# Tuning a nanobody against a Sulfolobales DNA-binding protein

The surface this nanobody covers is a patch of strands and loops on a DNA-binding protein from Sulfolobales. The strands supply mostly hydrophobic side chains, while the loops carry several negatively charged aspartates.

Target sequence: MSKDEKEEEKKVDVKSLVNIIPPASSLKKSKAPPKEKRVKMKKRPDVDQGIILISSKLATELGISDEAEVSVKGKRAKFKVIIQDGLPDTEIYGNDADMIKLGLEDNSTVSVRASK

Starting nanobody: EVQLVESGGGVVQPGGSLRLSCAASGFTFSSYTMYWYRQAAGIERELIASISSRGSTKYVDSVKGRFTISRDNSENTMYLQMNSLRAEDTGLYYCAKLLLRNLDLYLPRPSYVKWGQGTLVTVSS

Predicted starting complex, target first:
Amino acid sequence: MSKDEKEEEKKVDVKSLVNIIPPASSLKKSKAPPKEKRVKMKKRPDVDQGIILISSKLATELGISDEAEVSVKGKRAKFKVIIQDGLPDTEIYGNDADMIKLGLEDNSTVSVRASK
Amino acid sequence: EVQLVESGGGVVQPGGSLRLSCAASGFTFSSYTMYWYRQAAGIERELIASISSRGSTKYVDSVKGRFTISRDNSENTMYLQMNSLRAEDTGLYYCAKLLLRNLDLYLPRPSYVKWGQGTLVTVSS
Repeated sequence: MSKDEKEEEKKVDVKSLVNIIPPASSLKKSKAPPKEKRVKMKKRPDVDQGIILISSKLATELGISDEAEVSVKGKRAKFKVIIQDGLPDTEIYGNDADMIKLGLEDNSTVSVRASK
Repeated sequence: EVQLVESGGGVVQPGGSLRLSCAASGFTFSSYTMYWYRQAAGIERELIASISSRGSTKYVDSVKGRFTISRDNSENTMYLQMNSLRAEDTGLYYCAKLLLRNLDLYLPRPSYVKWGQGTLVTVSS
């Protein structure tokens, strides 16, 4: 009976976009590096080691889906990403042990980008 | 050192029953949403059941009424009771743990969970 909510919202010309968008794969090696953004990294006790929590707005801005790279003072680490709505797009959240490994105190400034 | 160890798999005839267990260690088990997934040959892993930290359960339609997920927080163990088994239930069954505590998330992205190694269930006539 009802698939009426999702189909109605798709009245915008989304289907034509799928056919028109040039395949990024034809430019496999030429693109500029992923965008970076300087953000505050904060401790959260509910975030497990090896992951960071980021906003959906920040993920969209930086092209992040499953993995991101955090860098500070010549150190880099890759993290799995959990995306949540309602978080500030100027902050990311991590486990205390991971932050200690990067030499970070709470609320330190880091660079974040999509993992290659 | 988070560990998830599944057990209870085996060979069973159609219509039979099995009970799977997932022994968890290395984290505060009671604070996490836990999942059962299965993987048939040639198919991606699929969610079959979830149980929140508060005990709320959800199931995919293909197992509703036949499978029951449960947890015993005092034993750090999650269970899957599987009744009325069918040939299409054959596969590797994985325990999974959400990587963020105190969150009820029914359908996590694969990157949001830590997996066990799986236990094989074979339903054959």

Nothing here is measured: every structure and every effect on binding is a model's prediction. Numbering runs sequentially along each chain, rather than by an antibody scheme.

Each candidate is built on the current lead, the best design so far, and compared with it. We begin with the starting nanobody, which the model cannot place confidently on the target.

## Lys97→Ile/Leu100→Tyr

Q: How does Lys97→Ile/Leu100→Tyr affect binding?

A: Unfavourably: predicted binding suffers. The nanobody's third binding loop, CDR3, loses a positive charge and gains an aromatic ring. Neither design has a reliable pose, so contacts cannot explain the result.

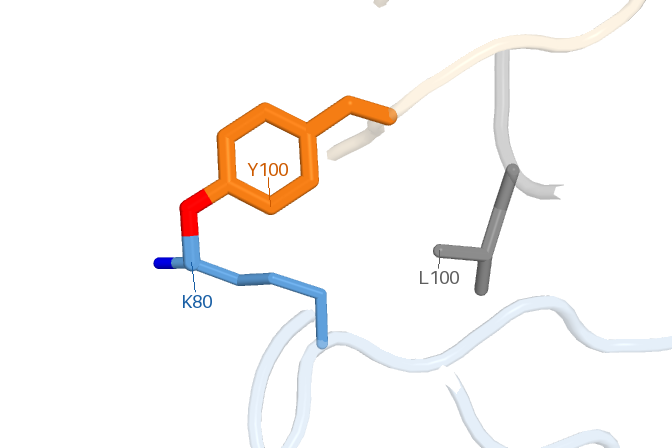
Leu100→Tyr near target Lys80, with the old binder laid onto the new pose; close-ups show old side chains in gray, new ones in orange and target residues in blue. In every panel, a dashed line is a polar contact in that particular model; the description keeps to bonds found in a majority of the models.

## Arg109→Ser/Ser111→Tyr

Q: Is Arg109→Ser/Ser111→Tyr a favourable change?

A: No, it is predicted to be unfavourable. These edits remove a charge and add a ring further along CDR3. The binder's placement remains uncertain, as does the cause.

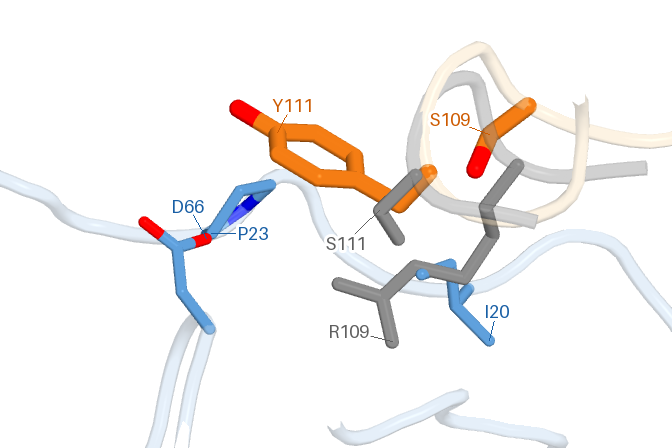
Arg109→Ser/Ser111→Tyr near target Ile20, Pro23 and Asp66, overlaid on the new pose.

## Tyr32→Phe/Leu99→Glu

Q: Does Tyr32→Phe/Leu99→Glu weaken or strengthen binding?

A: It weakens modelled binding, and the starting nanobody remains the current lead. The first binding loop, CDR1, loses a hydroxyl and CDR3 gains a negative charge, with no dependable pose to interpret either.

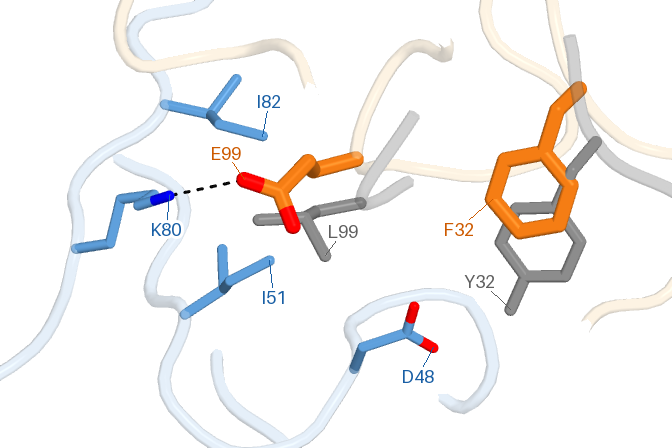
Tyr32→Phe/Leu99→Glu beside target Asp48, Ile51, Lys80 and Ile82.

## Leu100→Ile/Leu103→Gln

Q: What is the effect of Leu100→Ile/Leu103→Gln?

A: Favourable: predicted binding improves, making this candidate the current lead. A confident pose emerges. In CDR3, Ile100 nestles against target Asp46, Val47, Leu53 and Ile82, and Gln103 hydrogen-bonds to target Gln84.

Isoleucine branches closer to the backbone than leucine and may fit this largely hydrophobic patch better, while glutamine offers an amide that leucine lacks. Either edit, or both, could be responsible.

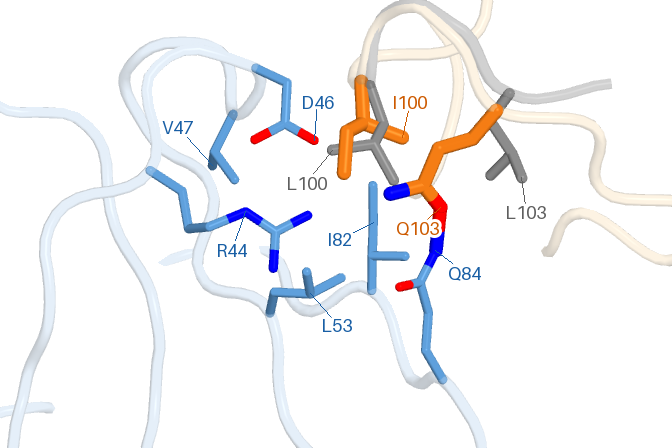
Leu100→Ile/Leu103→Gln among target Asp46, Val47, Leu53, Ile82 and Gln84.

## Leu99→His/Ile100→Lys

Q: Would Leu99→His/Ile100→Lys help binding?

A: No, the prediction is strongly unfavourable. In the current lead, Leu99 rests against target Ile51 and Ile100 covers the hydrophobic patch. The candidate has no trustworthy pose. Burying lysine's charge could be costly, though histidine may contribute too.

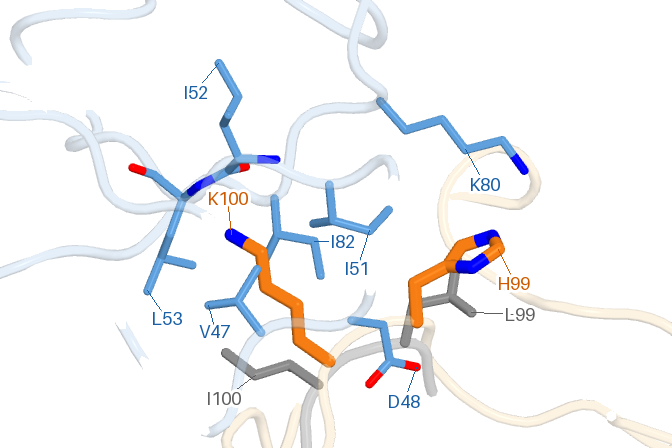
Leu99→His/Ile100→Lys laid onto the earlier pose, near target Val47, Ile51, Leu53 and Ile82.

## Ile100→His/Arg109→Leu

Q: Is binding stronger or weaker with Ile100→His/Arg109→Leu?

A: Much weaker, the model predicts, and the placement becomes uncertain. Binder Arg109 only grazes target Ser65, Asp66 and Ile83 in the current lead. That makes a polar ring in place of the well-packed Ile100 the likelier culprit, although the edits are not separated.

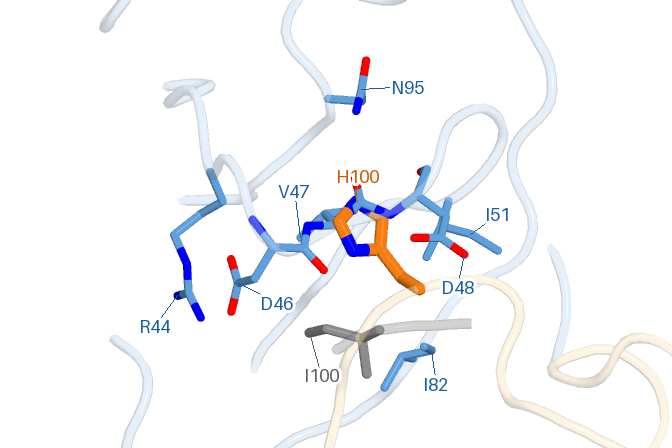
Ile100→His laid onto the earlier pose, near target Asp46, Val47 and Ile82.

## Gln103→Asn

Q: What does Gln103→Asn do to binding?

A: Predicted binding suffers, and the model no longer settles on a pose. Asparagine keeps the amide but is one carbon shorter, so it may fail to reach target Gln84, glutamine's hydrogen-bond partner.

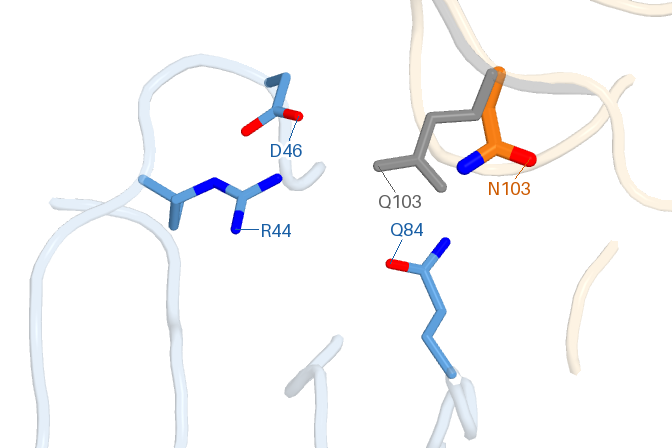
Gln103→Asn laid onto the earlier pose, near target Arg44, Asp46 and Gln84.

## Leu99→Asn

Q: Does Leu99→Asn count as a favourable edit?

A: Yes, predicted binding improves greatly, and this becomes the current lead. Like leucine, Asn99 touches target Ile51, but it also lies against target Asp48 and forms a backbone-to-backbone hydrogen bond with it. Since that bond does not use the side chain, the smaller, polar residue may help by letting CDR3 settle against the target loop.

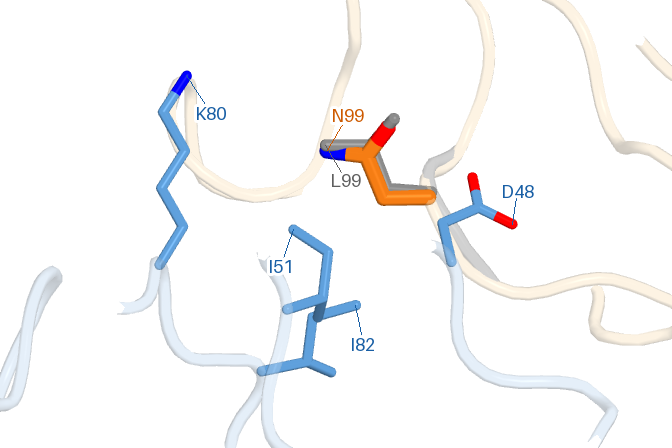
Leu99→Asn beside target Asp48, Ile51, Lys80 and Ile82.

## Tyr112→His

Q: Does Tyr112→His strengthen or weaken binding?

A: It sharply weakens computed binding. Tyr112, in CDR3, lies across target Val81 and Ile82 and hydrogen-bonds to the backbone of Ile83. Histidine still touches Ile82 but bonds to the Val81 backbone instead, and the pose shifts. The smaller ring probably cannot match tyrosine's coverage and reach along this strand.

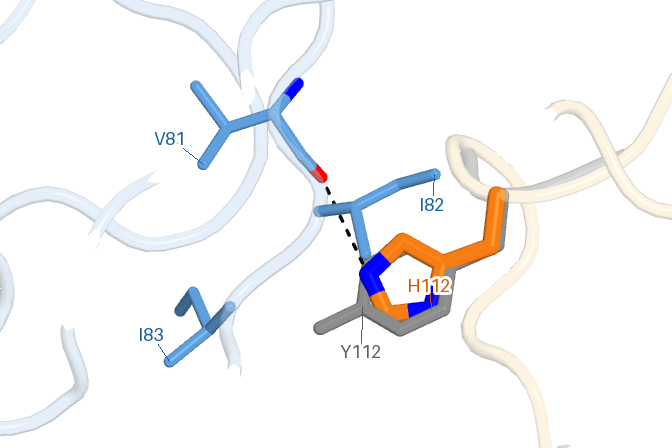
Tyr112→His beside target Val81, Ile82 and Ile83.

## Ile100→Trp/Tyr112→Phe

Q: How does binding respond to Ile100→Trp/Tyr112→Phe?

A: It suffers badly in the prediction, and no reliable pose remains. Tryptophan may be too large for isoleucine's spot by target Val47 and Ile82, and phenylalanine lacks the hydroxyl needed to bond to the target's Ile83 backbone. Their separate costs are unknown.

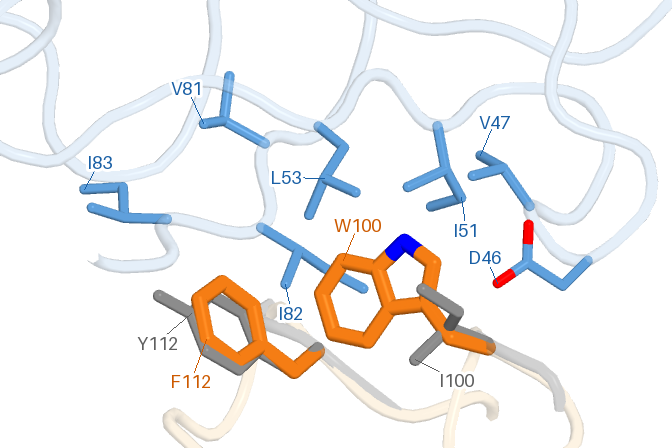
Ile100→Trp/Tyr112→Phe laid onto the earlier pose, near target Val47, Val81, Ile82 and Ile83.

## Asn99→Gly/Val113→Leu

Q: Is Asn99→Gly/Val113→Leu favourable for binding?

A: Yes, the model favours it, and both edits pass into the current lead. Gly99 gives up asparagine's packing against target Asp48 and Ile51 but keeps the backbone bond to Asp48. At CDR3 position 113, neither valine nor leucine touches the target consistently.

These contacts do not explain the gain. Glycine's flexibility might ease the loop into place, or Leu113 might act indirectly.

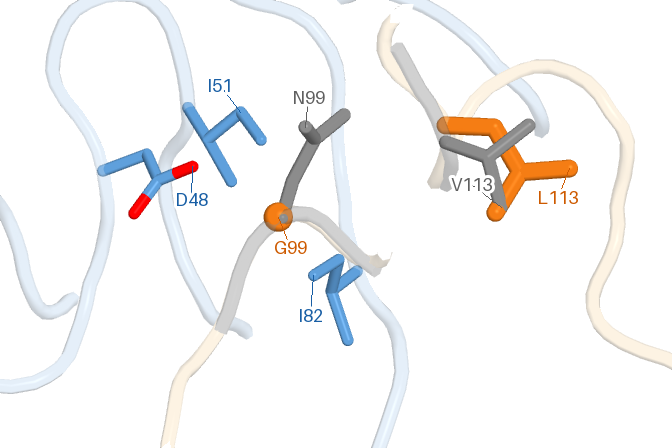
Asn99→Gly/Val113→Leu with target Asp48, Ile51 and Ile82.

## Gly99→Lys/Arg101→Ile

Q: Does Gly99→Lys/Arg101→Ile loosen or tighten binding?

A: It loosens predicted binding greatly, leaving the pose unresolved. In the current lead, Gly99 bonds to target Asp48, while Arg101 hydrogen-bonds to the backbones of target Pro45 and Asp46 and leans on Asp46. A long lysine, a branched isoleucine or both may disturb this close pairing of loops.

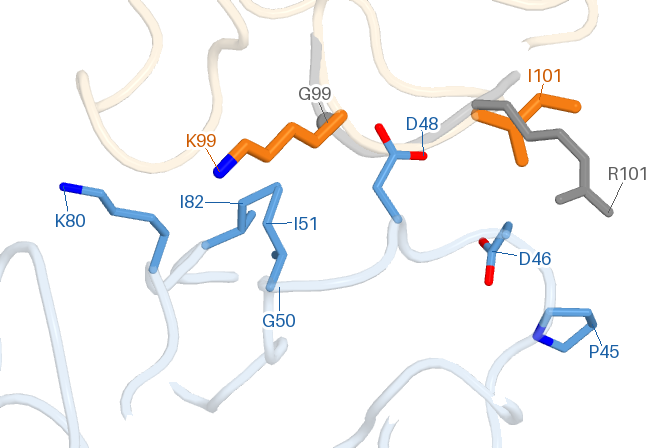
Gly99→Lys/Arg101→Ile laid onto the earlier pose, near target Pro45, Asp46 and Asp48.

## Ile100→Leu/Ser111→Asn

Q: What effect does Ile100→Leu/Ser111→Asn have?

A: A very unfavourable one on modelled binding. Leu100 keeps isoleucine's contacts with target Val47 and Ile82 but loses Asp46. Asn111 still touches target Asp66, but trades serine's hydrogen bond with it for one to the Ser65 backbone.

Elsewhere, binder Gln103 loses its bond to target Gln84, and binder Arg109 comes away from target Ser65. Two modest edits appear to unsettle much of CDR3.

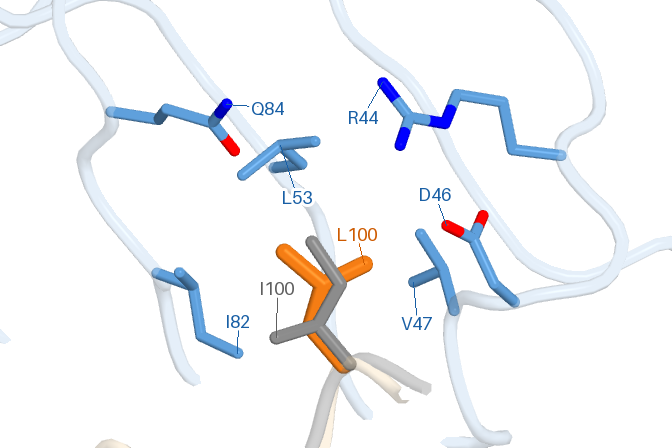
Ile100→Leu near target Asp46, Val47, Ile82 and Gln84, overlaid on the new pose.

## Gly99→Tyr/Ser111→Asn

Q: Would binding benefit from Gly99→Tyr/Ser111→Asn?

A: No, it is predicted to be far worse. Tyr99 retains the backbone bond and adds packing against target Asp48, Ile51 and Lys80, while Asn111 touches target Asp66 without serine's hydrogen bond.

The pose shifts: binder Ile100 exchanges target Val47 for Leu53, and binder Arg109 and Tyr112 lose target Ser65 and Val81, respectively. The added contacts seem not to repay these losses, though neither edit can be blamed alone.

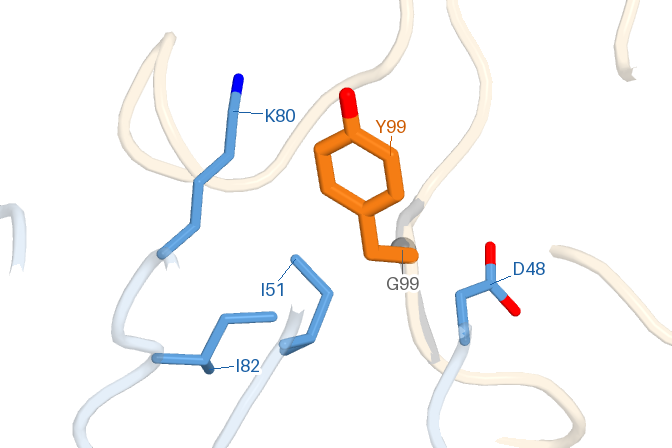
Gly99→Tyr near target Asp48, Ile51 and Lys80, overlaid on the new pose.

## Tyr32→Lys/Ser111→Trp

Q: Does Tyr32→Lys/Ser111→Trp make binding weaker or stronger?

A: Far weaker in the model, which cannot place the candidate reliably. In the current lead, Tyr32 touches and hydrogen-bonds to target Asp48, and Ser111 does the same with target Asp66. Both hydroxyls disappear here. Lysine may lack the shape to stand in despite its complementary charge, and tryptophan may crowd serine's space.

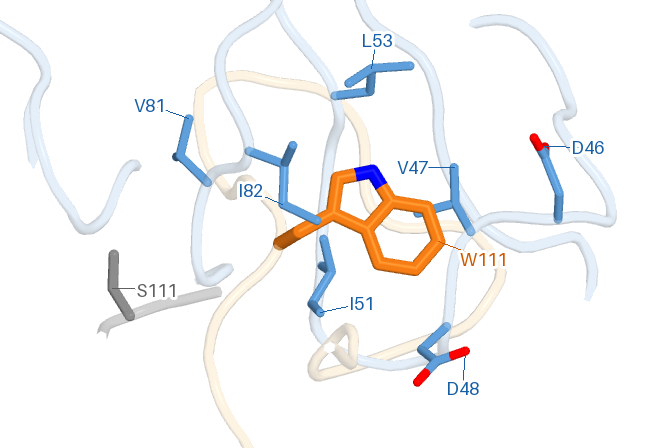
Ser111→Trp laid onto the earlier pose, with target Val47, Asp48, Val81 and Ile82.

## Lys97→Tyr

Q: How does Lys97→Tyr change binding?

A: Predicted binding suffers heavily. Binder Lys97 forms a salt bridge with target Asp48, which tyrosine replaces with a hydrogen bond. The pose shifts, separating binder Gln103 from target Gln84 and binder Arg109 from target Ser65. The charge pair probably helps hold CDR3 in position.

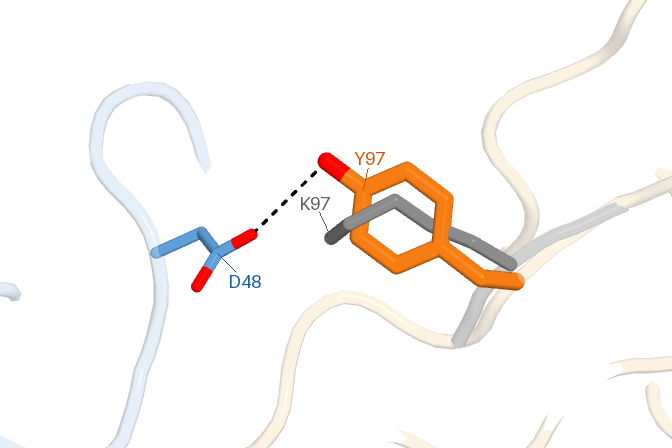
Lys97→Tyr beside target Asp48, overlaid on the new pose.

## The resulting nanobody

The best design of the series carries Leu99→Gly/Leu100→Ile/Leu103→Gln/Val113→Leu. Its predicted binding is far better than the starting nanobody's, and its interface is modelled with confidence.

Final sequence: EVQLVESGGGVVQPGGSLRLSCAASGFTFSSYTMYWYRQAAGIERELIASISSRGSTKYVDSVKGRFTISRDNSENTMYLQMNSLRAEDTGLYYCAKLGIRNQDLYLPRPSYLKWGQGTLVTVSS

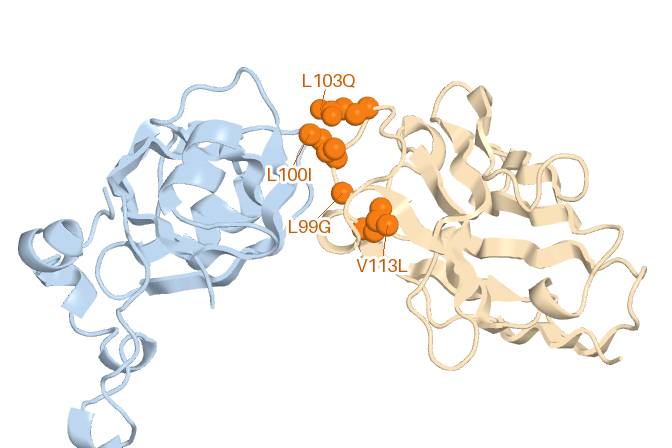
The final complex, with the target in pale blue, the binder in pale orange and side chains that differ from the start as orange spheres.

## What this target wants from a binder

The predictions favour complementary partners for the target's loop aspartates. Target Asp48 takes a positive charge from Lys97, a hydrogen bond from Tyr32 and a backbone bond from position 99, where glycine or the compact asparagine does best. Target Asp66 pairs with the charge of Arg109 and the small hydroxyl side chain of Ser111. Binder Arg101 holds the backbone of target Pro45 and Asp46.

Towards the strands, the model prefers precise shape and reach: isoleucine at 100 between target Val47 and Ile82, glutamine at 103 for target Gln84, and tyrosine at 112 to cover target Val81 and Ile82 while bonding to the Ile83 backbone.

The clearest things to avoid, each tested alone, are a neutral tyrosine at binder position 97, a shorter amide at 103 and histidine at 112. Paired edits also argue, less directly, against bulky residues at 99 or 111 and against replacing Ile100, even with leucine.